# Sequential Mutation of a Helical Minibinder against an Hpt Domain

The target was the Hpt domain-containing protein of *Aminicella lysinilytica*. Hpt domains pass phosphoryl groups along bacterial signalling pathways. The binder was an 88-residue helical minibinder.

Target sequence: MKDDLMKTLKDAGFDTEGTLERFGGSEEMYEEFLGTFLKDKTFETIKPAFDKNDKEEALNTTHTLKGVSGNLGMTRLYKACCNTVELIRANEFEKARDSYGELEAAYEETCNLIK

Starting binder sequence: SEERREKREEIQELFDYMKELLERIIKRAEKDGNEESRIKVKEARFWFRMAEAIAKFAREKRLSLDEYDKIIKVLKYLIDELEDLLED

In silico complex, binder last:
Amino acid sequence: MKDDLMKTLKDAGFDTEGTLERFGGSEEMYEEFLGTFLKDKTFETIKPAFDKNDKEEALNTTHTLKGVSGNLGMTRLYKACCNTVELIRANEFEKARDSYGELEAAYEETCNLIK
Amino acid sequence: SEERREKREEIQELFDYMKELLERIIKRAEKDGNEESRIKVKEARFWFRMAEAIAKFAREKRLSLDEYDKIIKVLKYLIDELEDLLED
Repeated sequence: MKDDLMKTLKDAGFDTEGTLERFGGSEEMYEEFLGTFLKDKTFETIKPAFDKNDKEEALNTTHTLKGVSGNLGMTRLYKACCNTVELIRANEFEKARDSYGELEAAYEETCNLIK
Repeated sequence: SEERREKREEIQELFDYMKELLERIIKRAEKDGNEESRIKVKEARFWFRMAEAIAKFAREKRLSLDEYDKIIKVLKYLIDELEDLLED
């Protein structure tokens, strides 16, 4: 276990308290889920969907990542996903495409904090 | 203890049921062939990987009865998520 991973995540803005409550207060279980997240490939499918102008795929892949990040307390990534999903649903697909940069930055930060 | 063994058995039963639910979601998506069904499979696979992590955790660690009960509650929550995906 990293030195005080929960403190690192909390300082970075993760909702560690709500997420731990969801998982019965078990930091070890939360850490296992974070490891599972690092192996998940949903994020890798988002940019190809935007590159292909596939609005439905972009919406659904981003919505999946939104659900995952919300359950794991990944606040920045969750907010980025919410913004992108809202833009796609509002038929503002070019703005949604432009929002990918923040989505990627949030994802990379999230992964680096967990590693 | 016998109580701990019973809870491990319940965890395995819940996990086996989740595997069945995942297989049913996959088979429905193959039958339906539409984009929404494929997206449901992606979400179901993620929740199943979470269940795999919990099941591995429960097998490899000596947990208290309270910790096993918390795992059971999480697995039941994940089952509800998978069942919701089947209801469409």

All structures and outcomes below were computed: a model's judgement of each predicted interface, not a laboratory measurement, decided how a mutant ranked. Whether any of these designs really binds is unknown.

The site on the target was largely helical. It combined an apolar surface (F23, M29, F33, F37, V68, L72), a polar strip (N60, T64, N71), acidic residues (E28, D40, E56, E57) and a glycine-rich loop (G24, G25, S26). In the starting model, binder helix 2 supplied most of the contacts. Its M50, I54 and F46 met apolar target residues, K42 and R49 formed salt bridges with E57 and D40, and E35 lay near the like-charged D54 and E57. Helix 3 added K70, I71 and V74 near G24, M29, F23 and F33.

Each mutant was built on the working design, meaning the best design up to that point.

## 1. M50N/V74P

The M50N/V74P mutant was predicted to be no different from the starting design in binding, so neither mutation was kept. M50, in helix 2, had touched target F33, T36 and L72, while V74, in helix 3, had touched F23 and F33. The mutant's interface was not modelled reliably enough to show what N50 or P74 did, so the contacts leave this result unexplained.

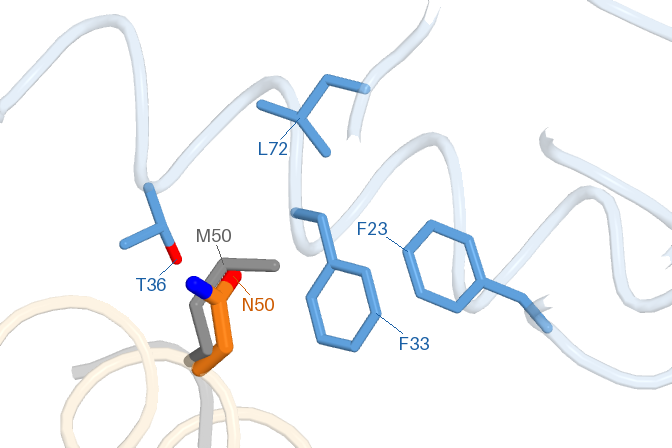
Close-up of M50N, with the old side chain in gray, the new one in orange and target residues F23, F33, T36 and L72 in blue. These views use one predicted model apiece and draw its polar contacts as dashes; the text counts only contacts that most of the models share.

## 2. K42N/K56R

The K42N/K56R mutant was judged an improved binder by prediction, and both helix 2 mutations entered the working design. K42 had paired with target E57; N42 instead formed a hydrogen bond to N60 and lay against T64. K56 had no steady partner, whereas R56 formed a salt bridge with target E32. The amide of N42 probably suited the polar strip, but the two mutations were not separated, so neither can be credited alone.

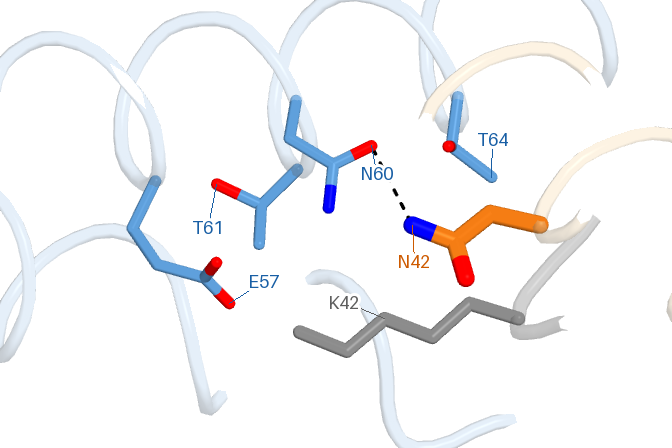
Close-up of K42N with target residues E57, N60, T61 and T64.

## 3. V74A

The V74A mutant was expected to associate about as readily as the working design, which stayed unchanged. In helix 3, V74 had touched target F23 and F33; the smaller A74 touched F23 and M29. One apolar side chain had replaced another, which may be why little changed. Binder E35 also lost its contact with L59, without evident cost.

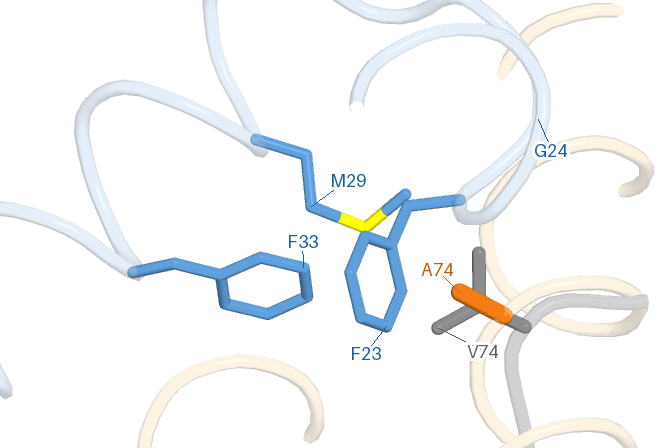
Close-up of V74A with target residues F23, G24, M29 and F33.

## 4. E35V/K70Q/V74A

The E35V/K70Q/V74A mutant was predicted to be a stronger binder than the working design, and all three mutations were carried forward. In helix 2, E35 had sat against target E56 and L59; V35 met E56 and N60. In helix 3, K70 had made only marginal contact with G24, whereas the side chain of Q70 formed a hydrogen bond to the G24 backbone and reached S26. A74 again exchanged F33 for M29. Elsewhere, F46 gained T36 and L72, while R56 lost its salt bridge with E32.

Since V74A alone had changed little on this same background, the gain probably came from E35V, K70Q or the combination. Removing a negative charge beside acidic E56 is a plausible contribution.

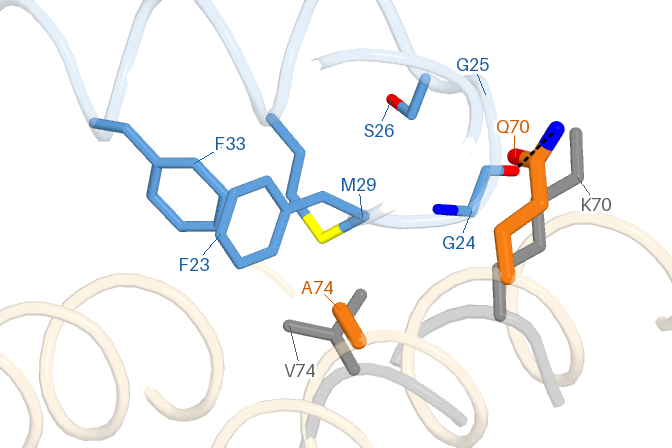
Close-up of V74A and K70Q with target residues F23, G24, G25, S26, M29 and F33.

## 5. F46M/Q70D

The F46M/Q70D mutant was judged an impaired binder by prediction, and neither mutation was kept. F46, in helix 2, had touched target T36, F37, D40, V68 and L72; M46 kept only D40 and V68. In helix 3, D70 still touched G24 but lost the hydrogen bond to its backbone and the contact with S26. Both changes thinned the interface, and the pair does not show which mattered more.

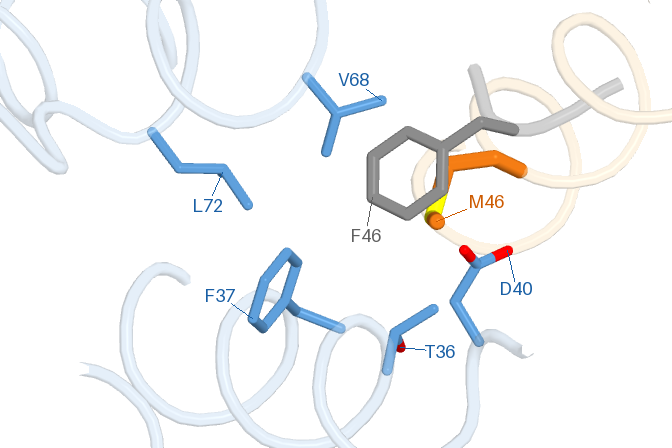
Close-up of F46M with target residues T36, F37, D40, V68 and L72.

## 6. I54V/K73R/A74D

The I54V/K73R/A74D mutant was expected to associate less readily than the working design, so all three mutations were dropped. In helix 2, the shorter V54 kept target F33 but lost M29. In helix 3, R73 lost K73's contact with G24, and D74 lost M29 while gaining a hydrogen bond to the G24 backbone. New salt bridges from R56 to E32 and K61 to E28 did not offset the change overall. Placing a charge beside apolar F23 may have contributed, though the three mutations cannot be told apart.

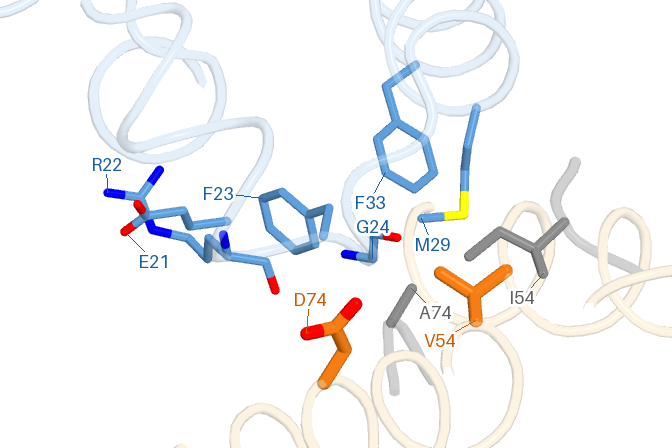
Close-up of A74D and I54V with target residues E21, R22, F23, G24, M29 and F33.

## 7. E43V

The E43V mutant was predicted to be a stronger binder than the working design, and V43 was retained. E43, in helix 2, had only grazed target H63, T64 and G67. V43 made a firmer contact with T64. An uncharged, apolar side chain probably suited this close contact better than a carboxylate without a partner.

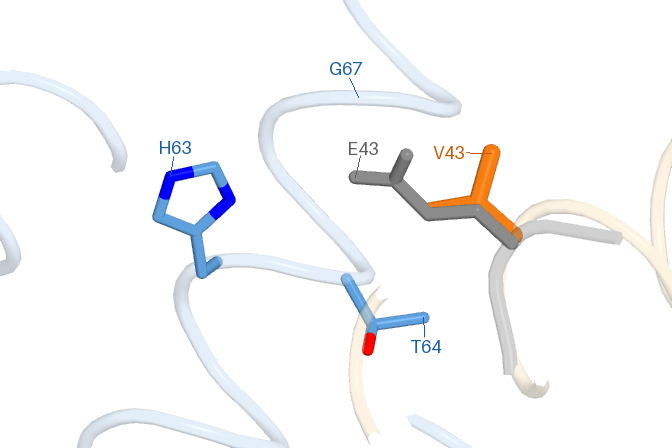
Close-up of E43V with target residues H63, T64 and G67.

## 8. F46Y/K73I

The F46Y/K73I mutant was judged an impaired binder by prediction, and the working design stood. Y46 gained a hydrogen bond to the backbone of target F37, but lost F46's contacts with T36 and L72. I73, in helix 3, still touched G24, as K73 had. Binder W47 and L78 also lost V68 and F23, respectively. The added hydroxyl may have fitted poorly in an apolar setting, but this pair alone could not assign the loss.

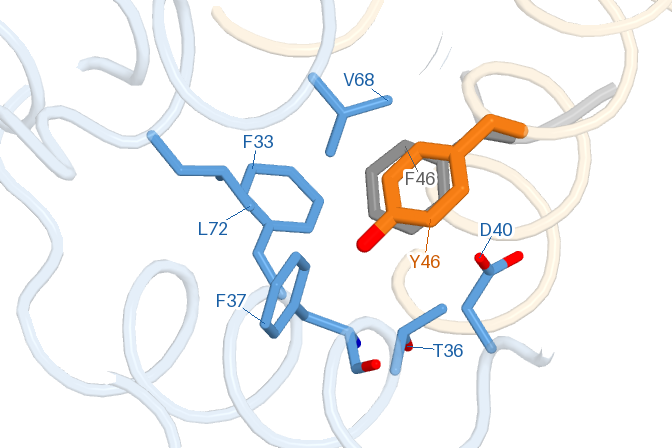
Close-up of F46Y with target residues F33, T36, F37, D40, V68 and L72.

## 9. K40H

The K40H mutant was predicted to be no different from the working design in binding, and K40 was kept. Neither side chain had a steady target contact at this helix 2 position, which probably explains the indifference.

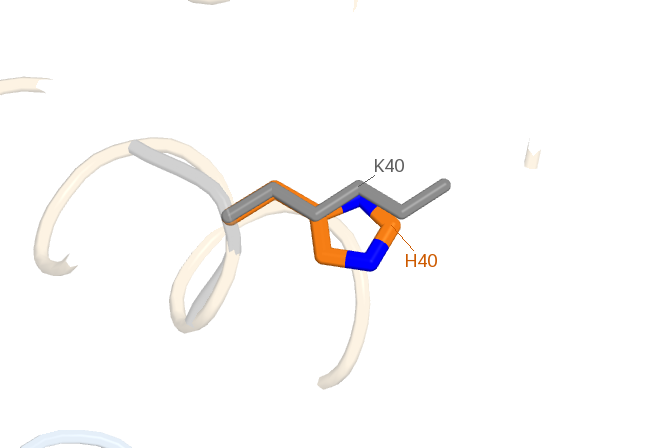
Close-up of K40H, with no target residue close enough to be drawn.

## 10. F46Y

The F46Y mutant, now tested alone, was judged an impaired binder by prediction, and F46 was retained. Y46 kept target F37, D40 and V68 but again lost T36 and L72, this time without a hydrogen bond in return. The mutation was therefore unfavorable by itself, plausibly because the polar hydroxyl disturbed an apolar contact.

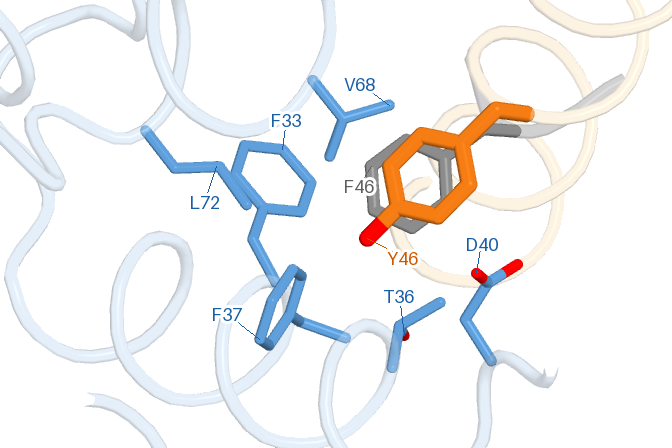
Close-up of F46Y with target residues F33, T36, F37, D40, V68 and L72.

## 11. R38A/F46M/I71M

The R38A/F46M/I71M mutant was expected to associate less readily than the working design, and none of its mutations was kept. In helix 2, R38 had formed salt bridges with target E56 and E57, which A38 could not replace. M46 lost F37 and L72. In helix 3, M71 made only slight contact with M29, where I71 had been well placed. The loss of positive charge opposite two glutamates is a likely factor, but the shares remain unresolved.

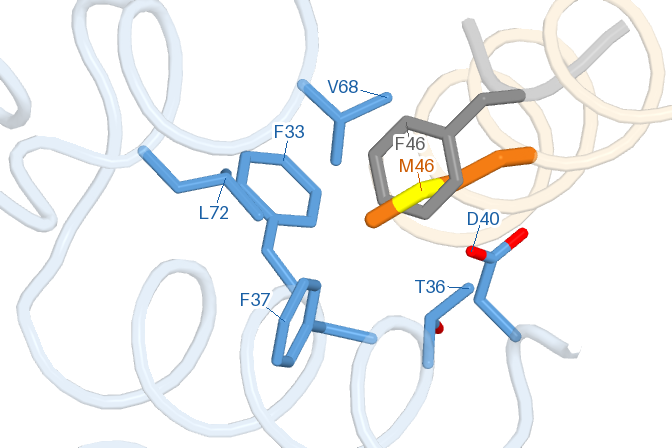
Close-up of F46M with target residues F33, T36, F37, D40, V68 and L72.

## 12. M50L

The M50L mutant was predicted to be a stronger binder than the working design, and L50 was carried forward. In helix 2, M50 had touched target F23, F33 and L72; L50 touched F33 and T36. Both side chains are apolar and the contacts merely shifted, so they do not clearly explain the gain.

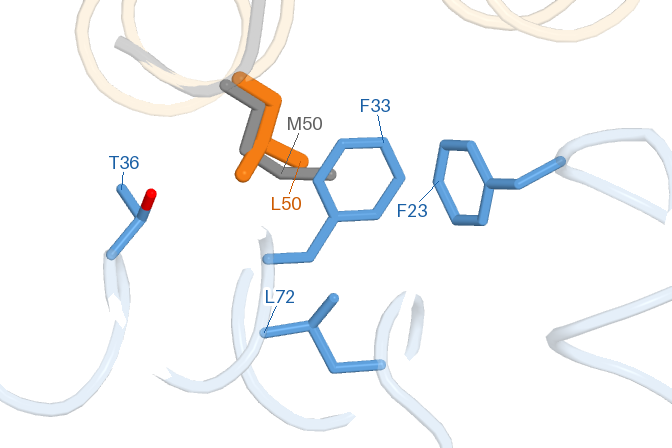
Close-up of M50L with target residues F23, F33, T36 and L72.

## 13. A44G

The A44G mutant was judged an equivalent binder by prediction, and A44 stayed. This helix 2 position had no steady target contact before or after the mutation, consistent with the small effect.

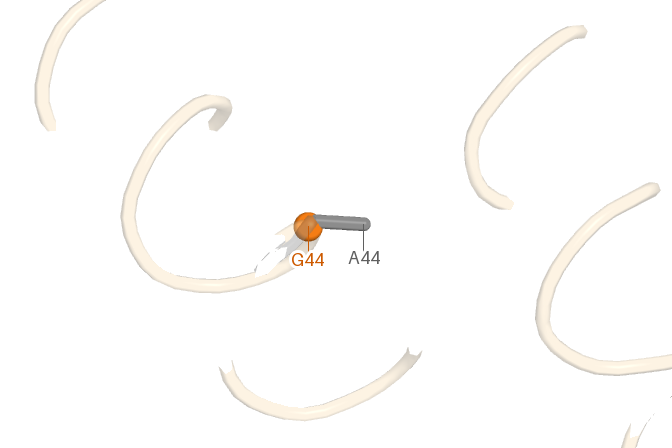
Close-up of A44G, with no target residue close enough to be drawn.

## 14. V35N

The V35N mutant was expected to associate far less readily than the working design, so V35 was kept. In helix 2, V35 had touched target E56 and N60; N35 kept only E56. Losses also appeared elsewhere: the E36 salt bridge with R89, the Y77 contact with N71 and the E81 hydrogen bond to N71. Replacing an apolar side chain with a polar one was probably unfavorable here.

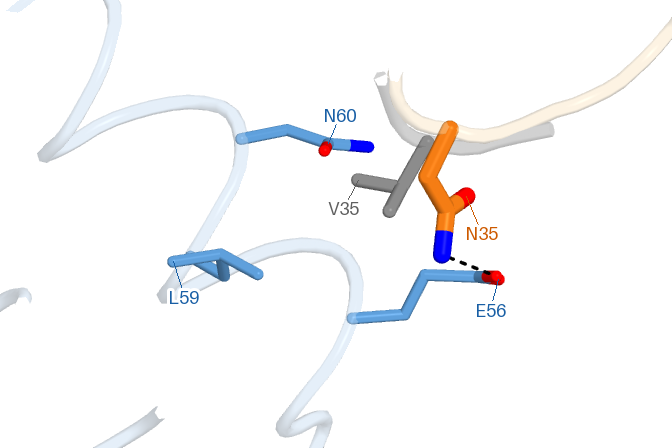
Close-up of V35N with target residues E56, L59 and N60.

## 15. E81S

The E81S mutant was predicted to be no different from the working design in binding, and E81 was retained. E81, in helix 3, had formed a hydrogen bond to target N71, while the shorter S81 made no steady contact. That bond therefore seemed to contribute little on its own.

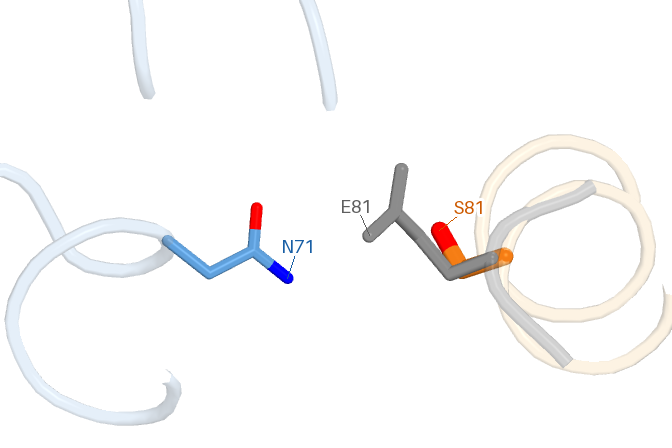
Close-up of E81S with target residue N71.

## 16. E13R/V43L

The E13R/V43L mutant was judged a far better binder by prediction, and both mutations entered the working design. Position 13, in helix 1, had no steady target contact with either residue. In helix 2, V43 had touched target T64, and the larger L43 reached G67 as well. That extra apolar reach is the likelier source of the gain, although the mutations were not tested apart. The improvement came despite I71 losing its contact with M29.

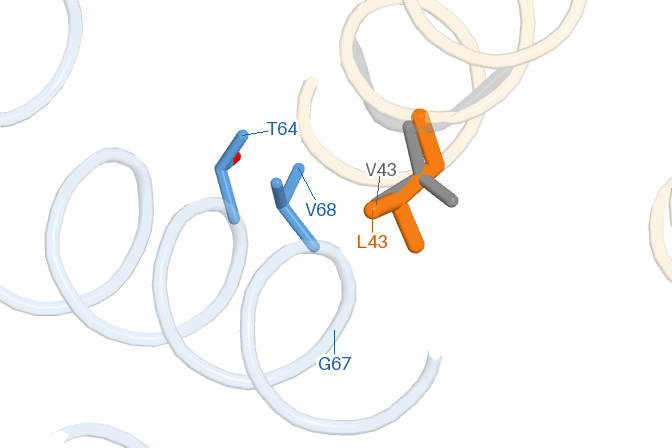
Close-up of V43L with target residues T64, G67 and V68.

## 17. A55V

The A55V mutant was expected to associate about as readily as the working design, and A55 was kept. Neither side chain had a steady target contact at this helix 2 position, so the added bulk probably had little to act on.

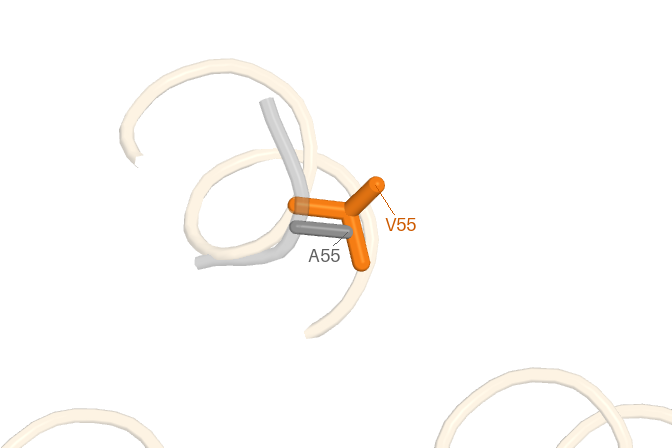
Close-up of A55V, with no target residue close enough to be drawn.

## The final design and what the target favors

The E13R/V43L mutant thus remained the best design, predicted to bind far more strongly than the starting one.

Final binder sequence: SEERREKREEIQRLFDYMKELLERIIKRAEKDGNVESRIKVNLARFWFRLAEAIARFAREKRLSLDEYDQIIKALKYLIDELEDLLED

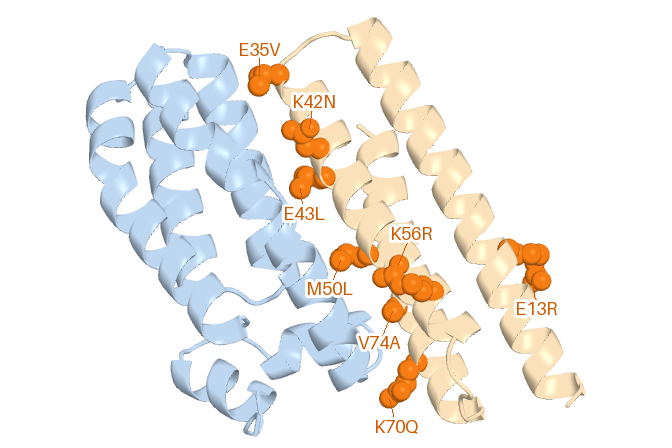
The whole final complex, with the target in pale blue, the binder in pale orange and the side chains that differ from the start as orange spheres.

The predictions favor a binder whose helix 2 carries the center of the interface. Position 46 favors phenylalanine, against target T36, F37, D40, V68 and L72: tyrosine was worse alone, and methionine appeared only in losing combinations. Position 43 favors an apolar side chain near T64 and G67; valine improved on glutamate, and leucine came with a further large gain, alongside E13R. Position 50 favors leucine over methionine near F33 and T36. Position 35 favors valine beside E56 and N60, and asparagine there is best avoided.

Around this core, polar and charged partners matter. Asparagine at 42 suits N60 and T64, and glutamine at 70 suits the G24 backbone, though each arrived with other mutations. Arginine at 38 faces E56 and E57, and its loss featured in a losing trio. Position 74 tolerates valine or alanine near F23, while aspartate there belonged to another losing trio. Changes at 40, 44 and 55, which lacked steady target contacts, offered little, and the hydrogen bond from E81 to N71 appeared dispensable.